User: The target is the tail assembly chaperone gp38 from Enterobacterales, possibly just one domain of it.

Target sequence: MTTAYFCPSILSFIPVEWKSDGTYSEDTWPDDAVLATDEEVATYWKKTPPSRQMLGRVAGRPTWVDLPAPTYDEMVAAAERQRQVLIDKAMQSIGVIQLKLQAGRKLTPAETIKLNATLDYIDVVTATDTSIAPDINWPERPAV

Starting minibinder: GPKFLPFRAVRDDDGKPAVKAERNGKPFTPDTSAKDFEEDFGVSFSDDDDDDEVEIDYDEEEGTLTLFIRGNSFTFLADNPYQTIKIPVR

Modelled complex:
């Protein structure tokens, strides 16, 4: 009979053999892993979750739970990450222009238009209020 | 390498939903084979040879990615890269 530990902190089962066969050591084995019962193994391990559910926990034991909705704090954090991604991509798109300016080279008219449009976009993205997540209207990146 | 890989939802280079290791790694998508993924990272997600037990599904209506690793499922909000899930590996 194959058994496993259930680890509530990562919502997963770890095969019992992995504790002692060199896969994990005392330093890498999770502190909160508990041996699953035969009934828990038969119900949750190596089983596809029911529709619209996932493996979760109740009182440190495995159970099927409904898929989570994001909290407000998670939505704000995601918006803050999106803001930074948009800025980073915009900066990347003008990376060669930045090098030309640092080297003292002149920009072409097309490069000047692209630079100014990209900086205007970065200003708008930077100023975007993420506390109103998820109802945020991100500007479109410049076409140039 | 690490015995737990932190994964989170990302968008791949084509803008499609994917998961990847938090700091490094190729995005793992519904089209990526589990064998290629395990080879790229030098890790194993399963204690058997049944590679069809590692899948990613994208549920567009719910906006979720689910990584199935033989018996374990890990669900991500596809548009919320804040969410990080630790996956046990060999």
């Amino acid at each position: 009979m194959t058994t496993a530990y259930f680890c509530p902190s990562i919502l997963s089962f770890i095969p019992v053999e992995w504790k002692s066969d060199g896969t994990y050591s005392e330093d890498t084995w999770p502190d909160d892993a508990v041996l699953a019962t035969d009934e828990e193994v038969a119900t949750y391990w190596k089983k596809t979750p029911p529709s619209r559910q996932m493996l979760g926990r109740v009182a440190g034991r495995p159970t099927w739970v409904d898929l989570p909705a994001p909290t407000y704090d998670e939505m704000v954090a995601a918006a803050e990450r999106q803001r930074q991604v948009l800025i980073d991509k915009a900066m990347q798109s003008i990376g060669v222009i930045q090098l030309k300016l640092q080297a003292g080279r002149k920009l072409t008219p097309a490069e000047t238009i692209k630079l100014n449009a990209t900086l205007d976009y970065i200003d708008v993205v930077t100023a975007t209020d993420t506390s109103i997540a998820p109802d945020i209207n991100w500007p479109e990146r410049p076409a140039v | 390498g690490p015995k737990f890989l932190p994964f989170r939802a990302v968008r791949d280079d084509d803008g499609k939903p994917a998961v990847k290791a938090e700091r490094n790694g190729k995005p793992f998508t519904p089209d990526t084979s589990a064998k290629d993924f395990e080879e790229d990272f030098g890790v194993s997600f399963s204690d058997d040879d049944d590679d069809d037990e590692v899948e990613i599904d994208y549920d567009e209506e719910e906006g979720t990615l689910t990584l199935f690793i033989r018996g374990n499922s890990f669900t991500f909000l596809a548009d919320n890269p804040y969410q990080t899930i630790k996956i046990p590996v060999r």

Reply: All structures and binding effects here are computed, so however plausible they seem, none is a measurement.

User: What happens if the binder takes D to G at position 47, E to Q at 61, E to H at 62 and V to E at 89?

Reply: This variant scores far below the starting design, which remains the parent. It has no reliable placement on the target. The replacements remove binder E62's salt bridge to target R52 and the D47 side chain that rests against target W18, but any of the four could be responsible.

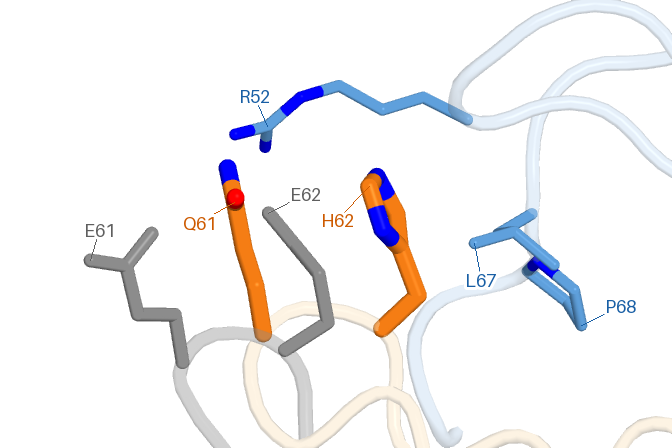
E to H at 62 and E to Q at 61, overlaid on the parent's pose near target R52 and L67, with old side chains gray, new ones orange and target residues blue. In every panel, a dashed line is a polar contact in that particular model; a bond that most other predictions lack is treated as absent in the text.

User: And K to Y at position 3, F to L at 4, D to I at 47 and F to L at 68?

Reply: That is a poorer predicted binder, with an uncertain pose. In the parent, binder K3 hydrogen-bonds to target T23 and Y24, while F4 lies among target I10, I14, Y24 and P30. Disturbing that patch may contribute.

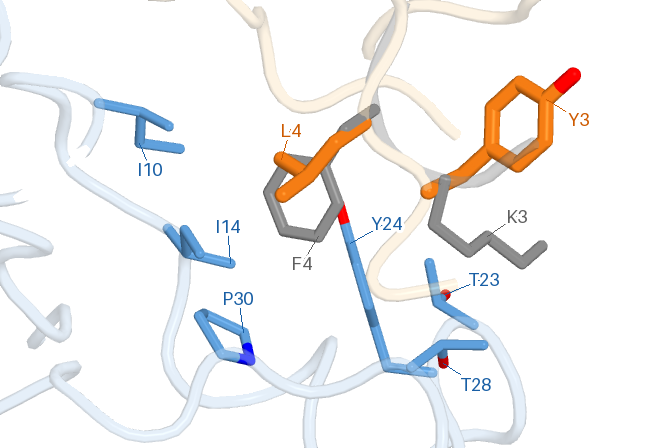
F to L at 4 and K to Y at 3, overlaid near target I10, I14 and Y24.

User: What about R to Y at position 70, Y to S at 82, P to K at 88 and R to A at 90?

Reply: It scores below the parent and cannot be placed with confidence. Lysine brings a charge to where binder P88 meets target I10, S12 and I14, and alanine cannot keep R90's salt bridge to target D21. Either could be costly.

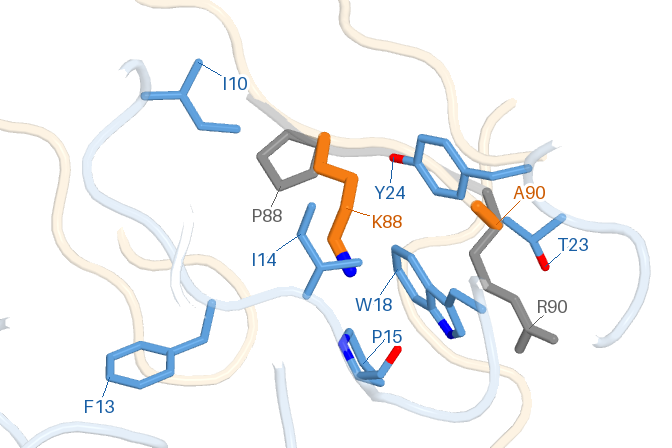
P to K at 88 and R to A at 90, overlaid near target I10, I14 and W18.

User: Just G to A at position 71?

Reply: The variant scores about level with the parent, which stays. The binder sits differently, and this loop residue grazes target W18 instead of K46, so the added methyl finds little to hold.

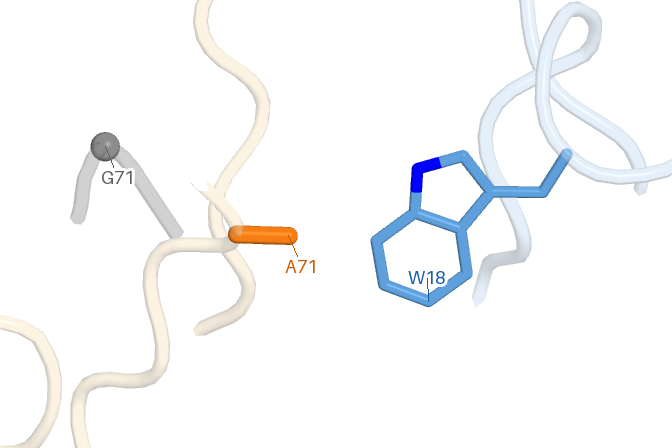
G to A at 71 beside target W18, with the old binder overlaid on the new pose.

User: K to Y at position 3, R to Y at 8 and N to L at 80?

Reply: Predicted binding is essentially unchanged, so these are not kept. Binder L80 leans on target E74, and R8's positive charge no longer sits near target R81. However, K3's contacts vanish and F4 leaves target I10, I14 and Y24. Gains and losses may cancel.

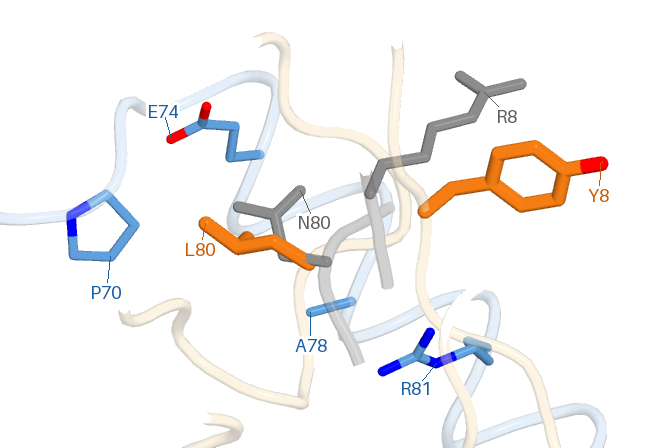
N to L at 80 and R to Y at 8, with target E74 and R81.

User: How does F to L at position 4 do alone?

Reply: It is neither a better nor a poorer predicted binder, and the parent stands. The smaller leucine keeps only target I10, while binder F68 and P81 gain contact with target T48 and A77. The aromatic ring appears dispensable in this parent.

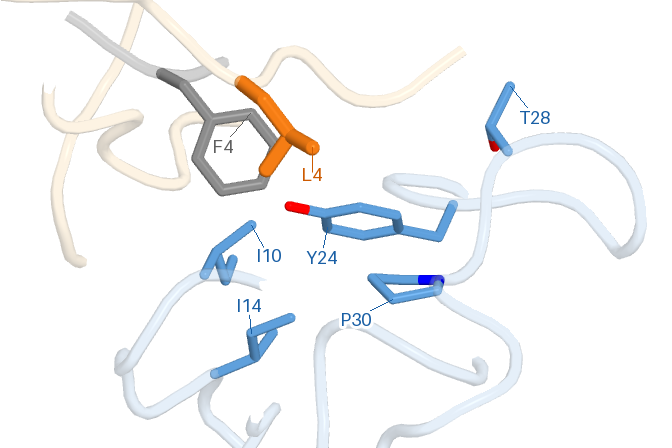
F to L at 4, among target I10, I14, Y24 and P30.

User: And D to Y at position 79?

Reply: This is a better predicted binder and becomes the parent. The aspartate only brushed target A78, whereas the tyrosine in this loop lies against target P70, probably because an aromatic face suits a proline ring. Binder S46 and N72 also pick up target K46.

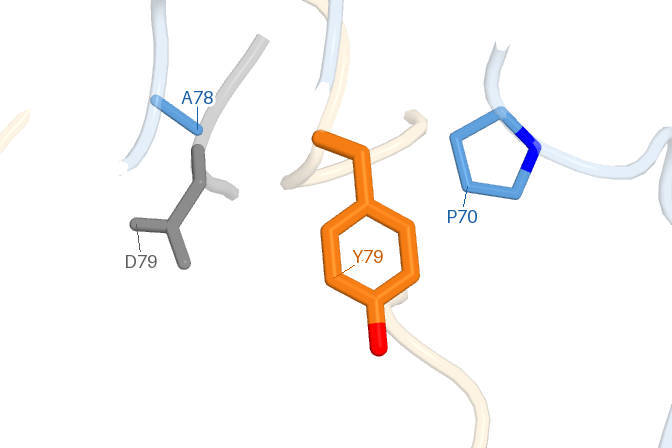
D to Y at 79 near target P70 and A78, with the old binder overlaid on the new pose.

User: What of E to R at position 62, F to I at 74 and K to R at 86?

Reply: The variant scores below its parent. Binder E62 hydrogen-bonded to target S51 and the R52 backbone. Arginine reaches the target's L67 backbone instead and puts a positive charge beside R52, a plausible penalty, although binder E61 now pairs with that residue. Position 86 also loosens its contact with target I10.

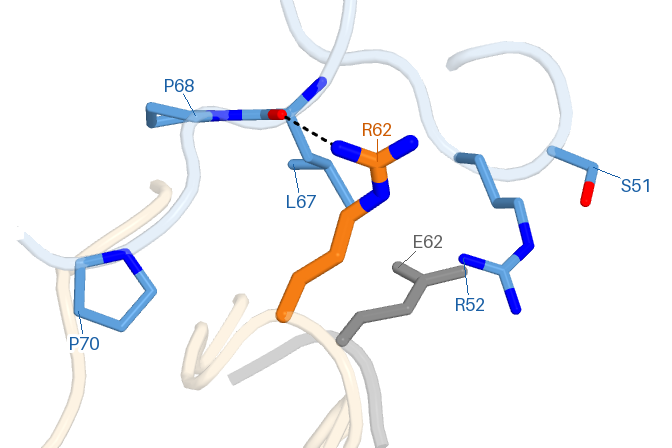
E to R at 62, with target S51, R52 and L67.

User: R to Y at position 11?

Reply: A poorer predicted binder results. Binder R11, on the first strand, rested against target V85, while tyrosine only skims target R81. In this pose the ring seems unable to substitute for the long, flexible side chain.

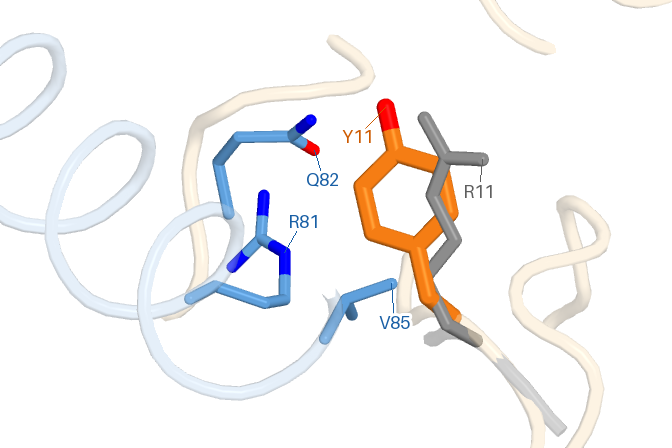
R to Y at 11, with target R81, Q82 and V85.

User: R to E at position 11, E to Q at 62, F to M at 68 and R to S at 90?

Reply: Together they score below the parent. Binder E11 forms a salt bridge with target R81, and Q62 keeps hydrogen bonds to target S51 and R52. But serine gives up R90's contacts with target W18, D21 and T23, and the pose shifts, which may outweigh the new charge pair.

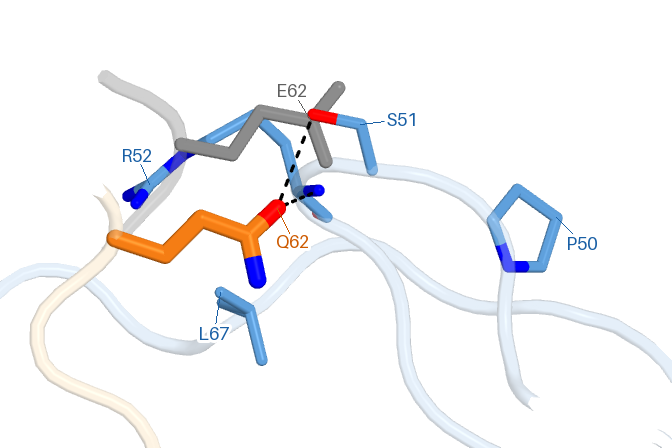
E to Q at 62, with target S51, R52 and L67.

User: F to Y at position 45, E to A at 62 and N to W at 72?

Reply: This is a much poorer predicted binder. Binder Y45 meets target W18, and W72 trades target K46 for P15, W18 and W45. Alanine loses E62's hydrogen bonds, and binder N80 and P81 slip off target E74 and A77. The added aromatic contact apparently does not compensate.

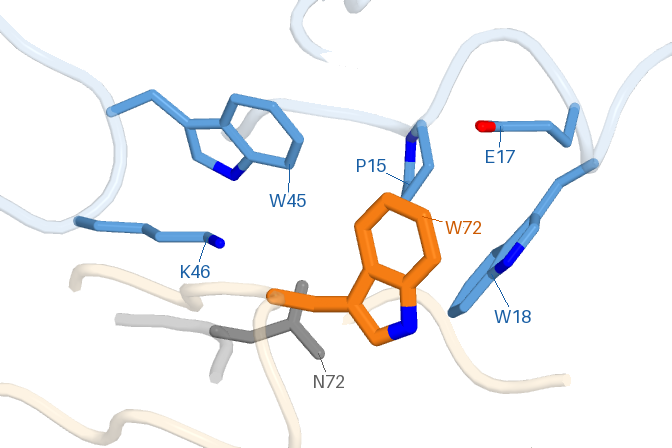
N to W at 72 near target P15, W18 and W45, with the old binder overlaid on the new pose.

User: S to N at position 46, E to A at 61 and E to R at 62?

Reply: The score falls far below the parent's, and no dependable pose emerges. Both binder acids near target R52 are gone, and an arginine arrives, so repulsion is a reasonable guess. Binder S46's hydrogen bond to target K46 is also at stake.

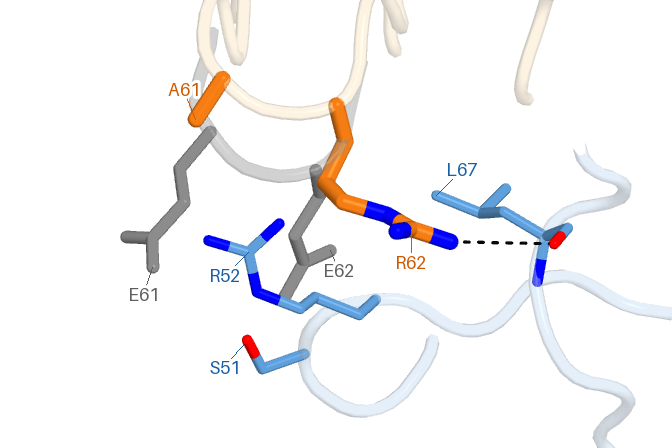
E to R at 62 and E to A at 61, with target S51 and R52.

User: F to V at position 74, V to A at 89 and R to Y at 90?

Reply: That variant scores far below the parent, with its placement unresolved. Tyrosine cannot reproduce binder R90's salt bridge to target D21. Binder V89 bonded to target Y24 through its backbone and F74 hardly reached the target, so their part is unclear.

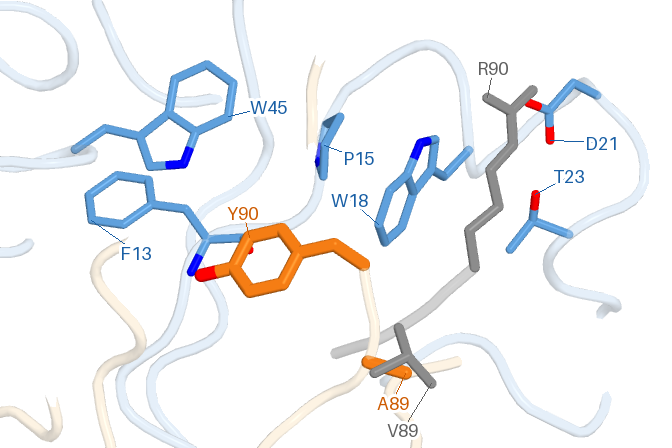
R to Y at 90 and V to A at 89, overlaid near target W18, D21 and T23.

User: R to Y at position 70, T to Q at 75, L to F at 77 and K to T at 86?

Reply: This variant scores above the parent and takes its place. Binder Y70 settles against target W18. On the fifth strand, Q75 reaches farther than threonine, touching target P49 and L67 and hydrogen-bonding to the backbone of P50 and Q53, while F77 moves from target P68 to R52 and L67. Binder T86 keeps target I10 and adds a backbone hydrogen bond to S12.

The pose shifts too, pairing binder D51 with target K46 and binder E62 with target R52, so the credit belongs to the set.

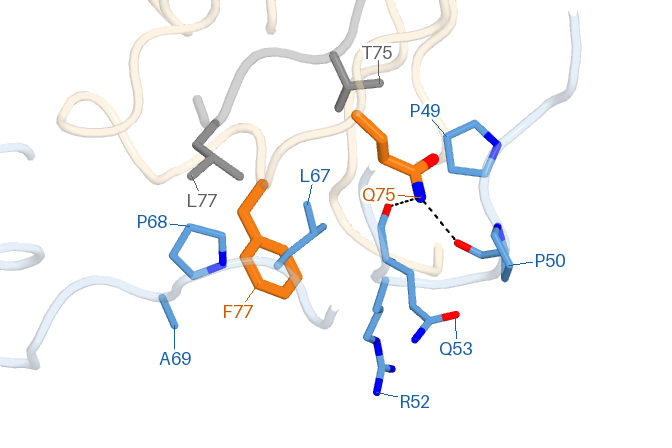
T to Q at 75 and L to F at 77, with target P49, R52 and L67.

User: T to W at position 66, Y to I at 70, G to L at 71 and F to A at 77?

Reply: It is a far poorer predicted binder, without a trustworthy pose. The binder loses the rings that met target W18, R52 and L67. Leucine may also hinder the backbone hydrogen bond between binder G71 and target K46, but these effects cannot be separated.

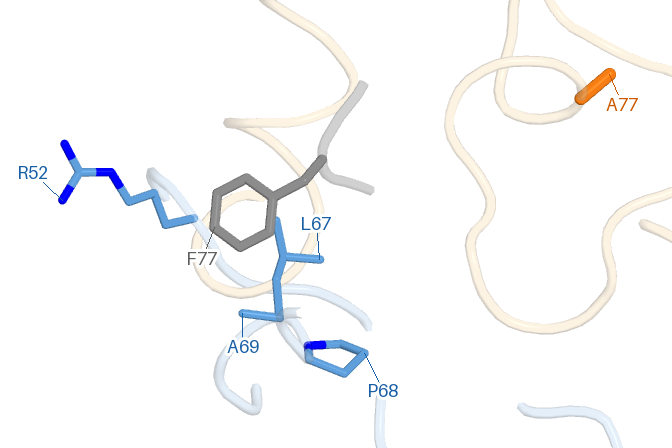
F to A at 77, overlaid near target R52 and L67.

User: R to Y at position 11, T to V at 64 and F to N at 77?

Reply: The result is a better predicted binder and the new parent. Binder V64 sits more fully against target L67 than threonine did, a natural hydrophobic match. N77 exchanges the ring's contacts for a hydrogen bond to target E74, and binder Y79 gains target E74 and A78. Binder Y11 leaves target Q82 and only grazes A78. It was unfavorable alone in an earlier parent, so it may simply be tolerated here.

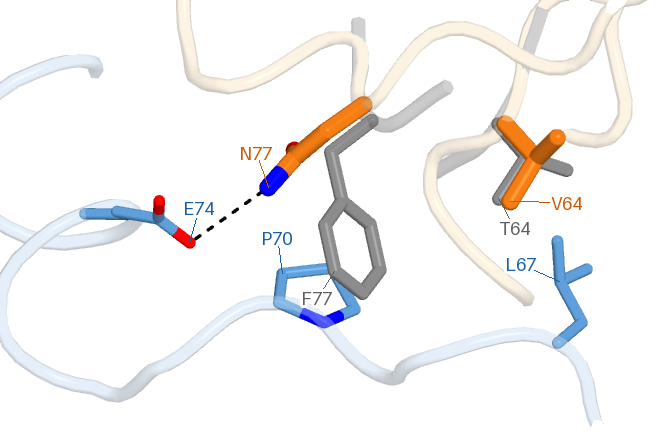
F to N at 77 and T to V at 64 near target L67 and E74, with the old binder overlaid on the new pose.

User: F to K at position 74, Q to T at 75 and Y to D at 79?

Reply: These score far below the parent and leave the pose in doubt. Binder Y79 was nestled among target P70, E74, M75, A78 and P134, a mostly nonpolar site that a small acid probably fills badly. Binder F74's contact with target S12 and Q75's with M54 and L67 could matter as well.

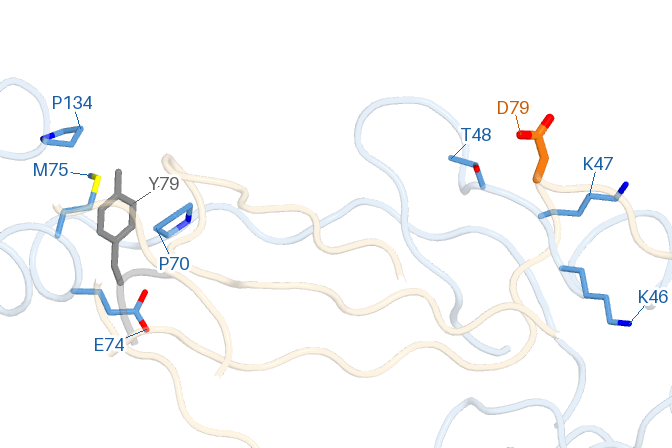
Y to D at 79, overlaid near target P70, E74, M75 and P134.

User: Q to L at position 75 by itself?

Reply: It makes a much poorer predicted binder, with no convincing placement. Binder Q75 lies against target M54 and L67, which would seem to welcome leucine, so the contacts do not explain the drop. Glutamine's reach or polar tip may matter in this parent.

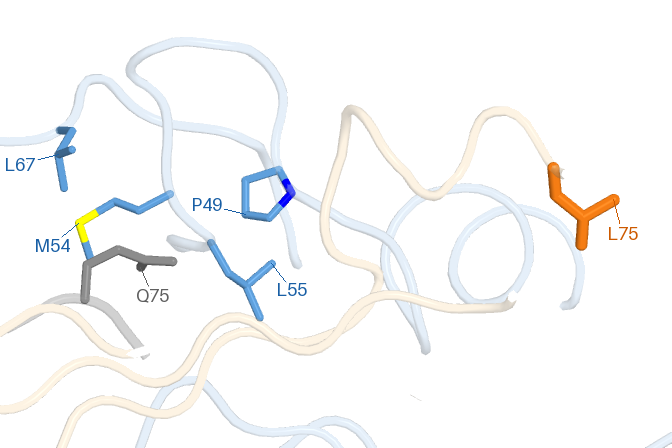
Q to L at 75, overlaid near target P49, M54 and L67.

User: F to T at position 4, F to L at 68, N to S at 72 and P to K at 81?

Reply: The variant scores far below the parent. Binder S72 keeps the hydrogen bond to target F13's backbone, but T4 loses target I10, Y24 and P30, L68 loses T48, and K81 loses R81. Binder K3's hydrogen bonds also disappear. These scattered losses probably add up.

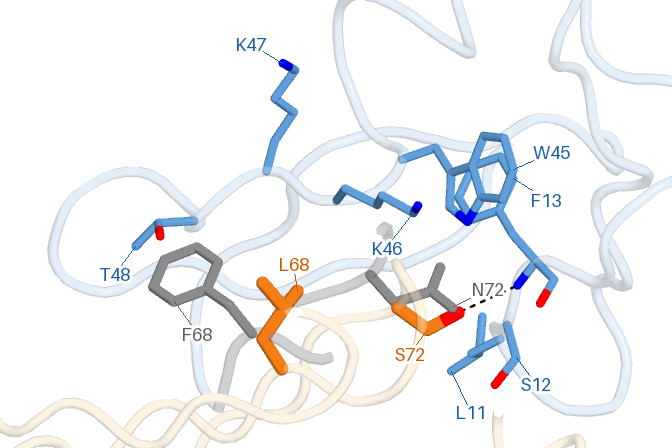
N to S at 72 and F to L at 68, with target S12, F13 and T48.

User: Which design comes out best overall?

Reply: The last parent, which carries Y11, V64, Y70, Q75, N77, Y79 and T86. It scores far above the start, and its interface is predicted with confidence.

Final sequence: GPKFLPFRAVYDDDGKPAVKAERNGKPFTPDTSAKDFEEDFGVSFSDDDDDDEVEIDYDEEEGVLTLFIYGNSFQFNAYNPYQTITIPVR

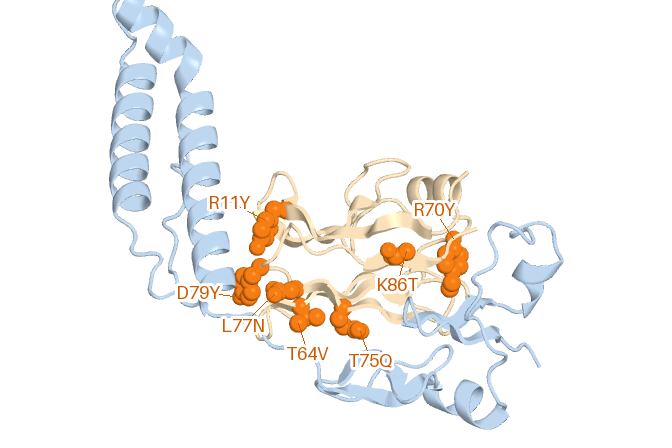
The whole final complex, target pale blue and binder pale orange, with side chains that differ from the start as orange spheres.

User: What does this target want from a binder?

Reply: The predictions favor tyrosine at binder position 79, against the target's P70 patch, and glutamine at 75, beside target M54 and L67. These have the clearest support from single replacements. Supported only in combination are an aromatic at 70 for target W18, a small hydrophobe at 64 for L67 and a hydrogen-bond donor at 77 for E74.

The best design also uses an acid at binder position 51 for target K46, and G71 and N72 for hydrogen bonds to the target backbone. Binder K3, F4, T86, P88 and V89 cover the target's I10 and Y24 region, with R90 against W18.

The predictions argue against leucine at 75 and, less directly, against a positive charge near target R52. Every variant that replaces binder E62 or R90 scores lower, though neither is ever changed alone. Extra hydrophobic bulk is no guarantee of better predicted binding.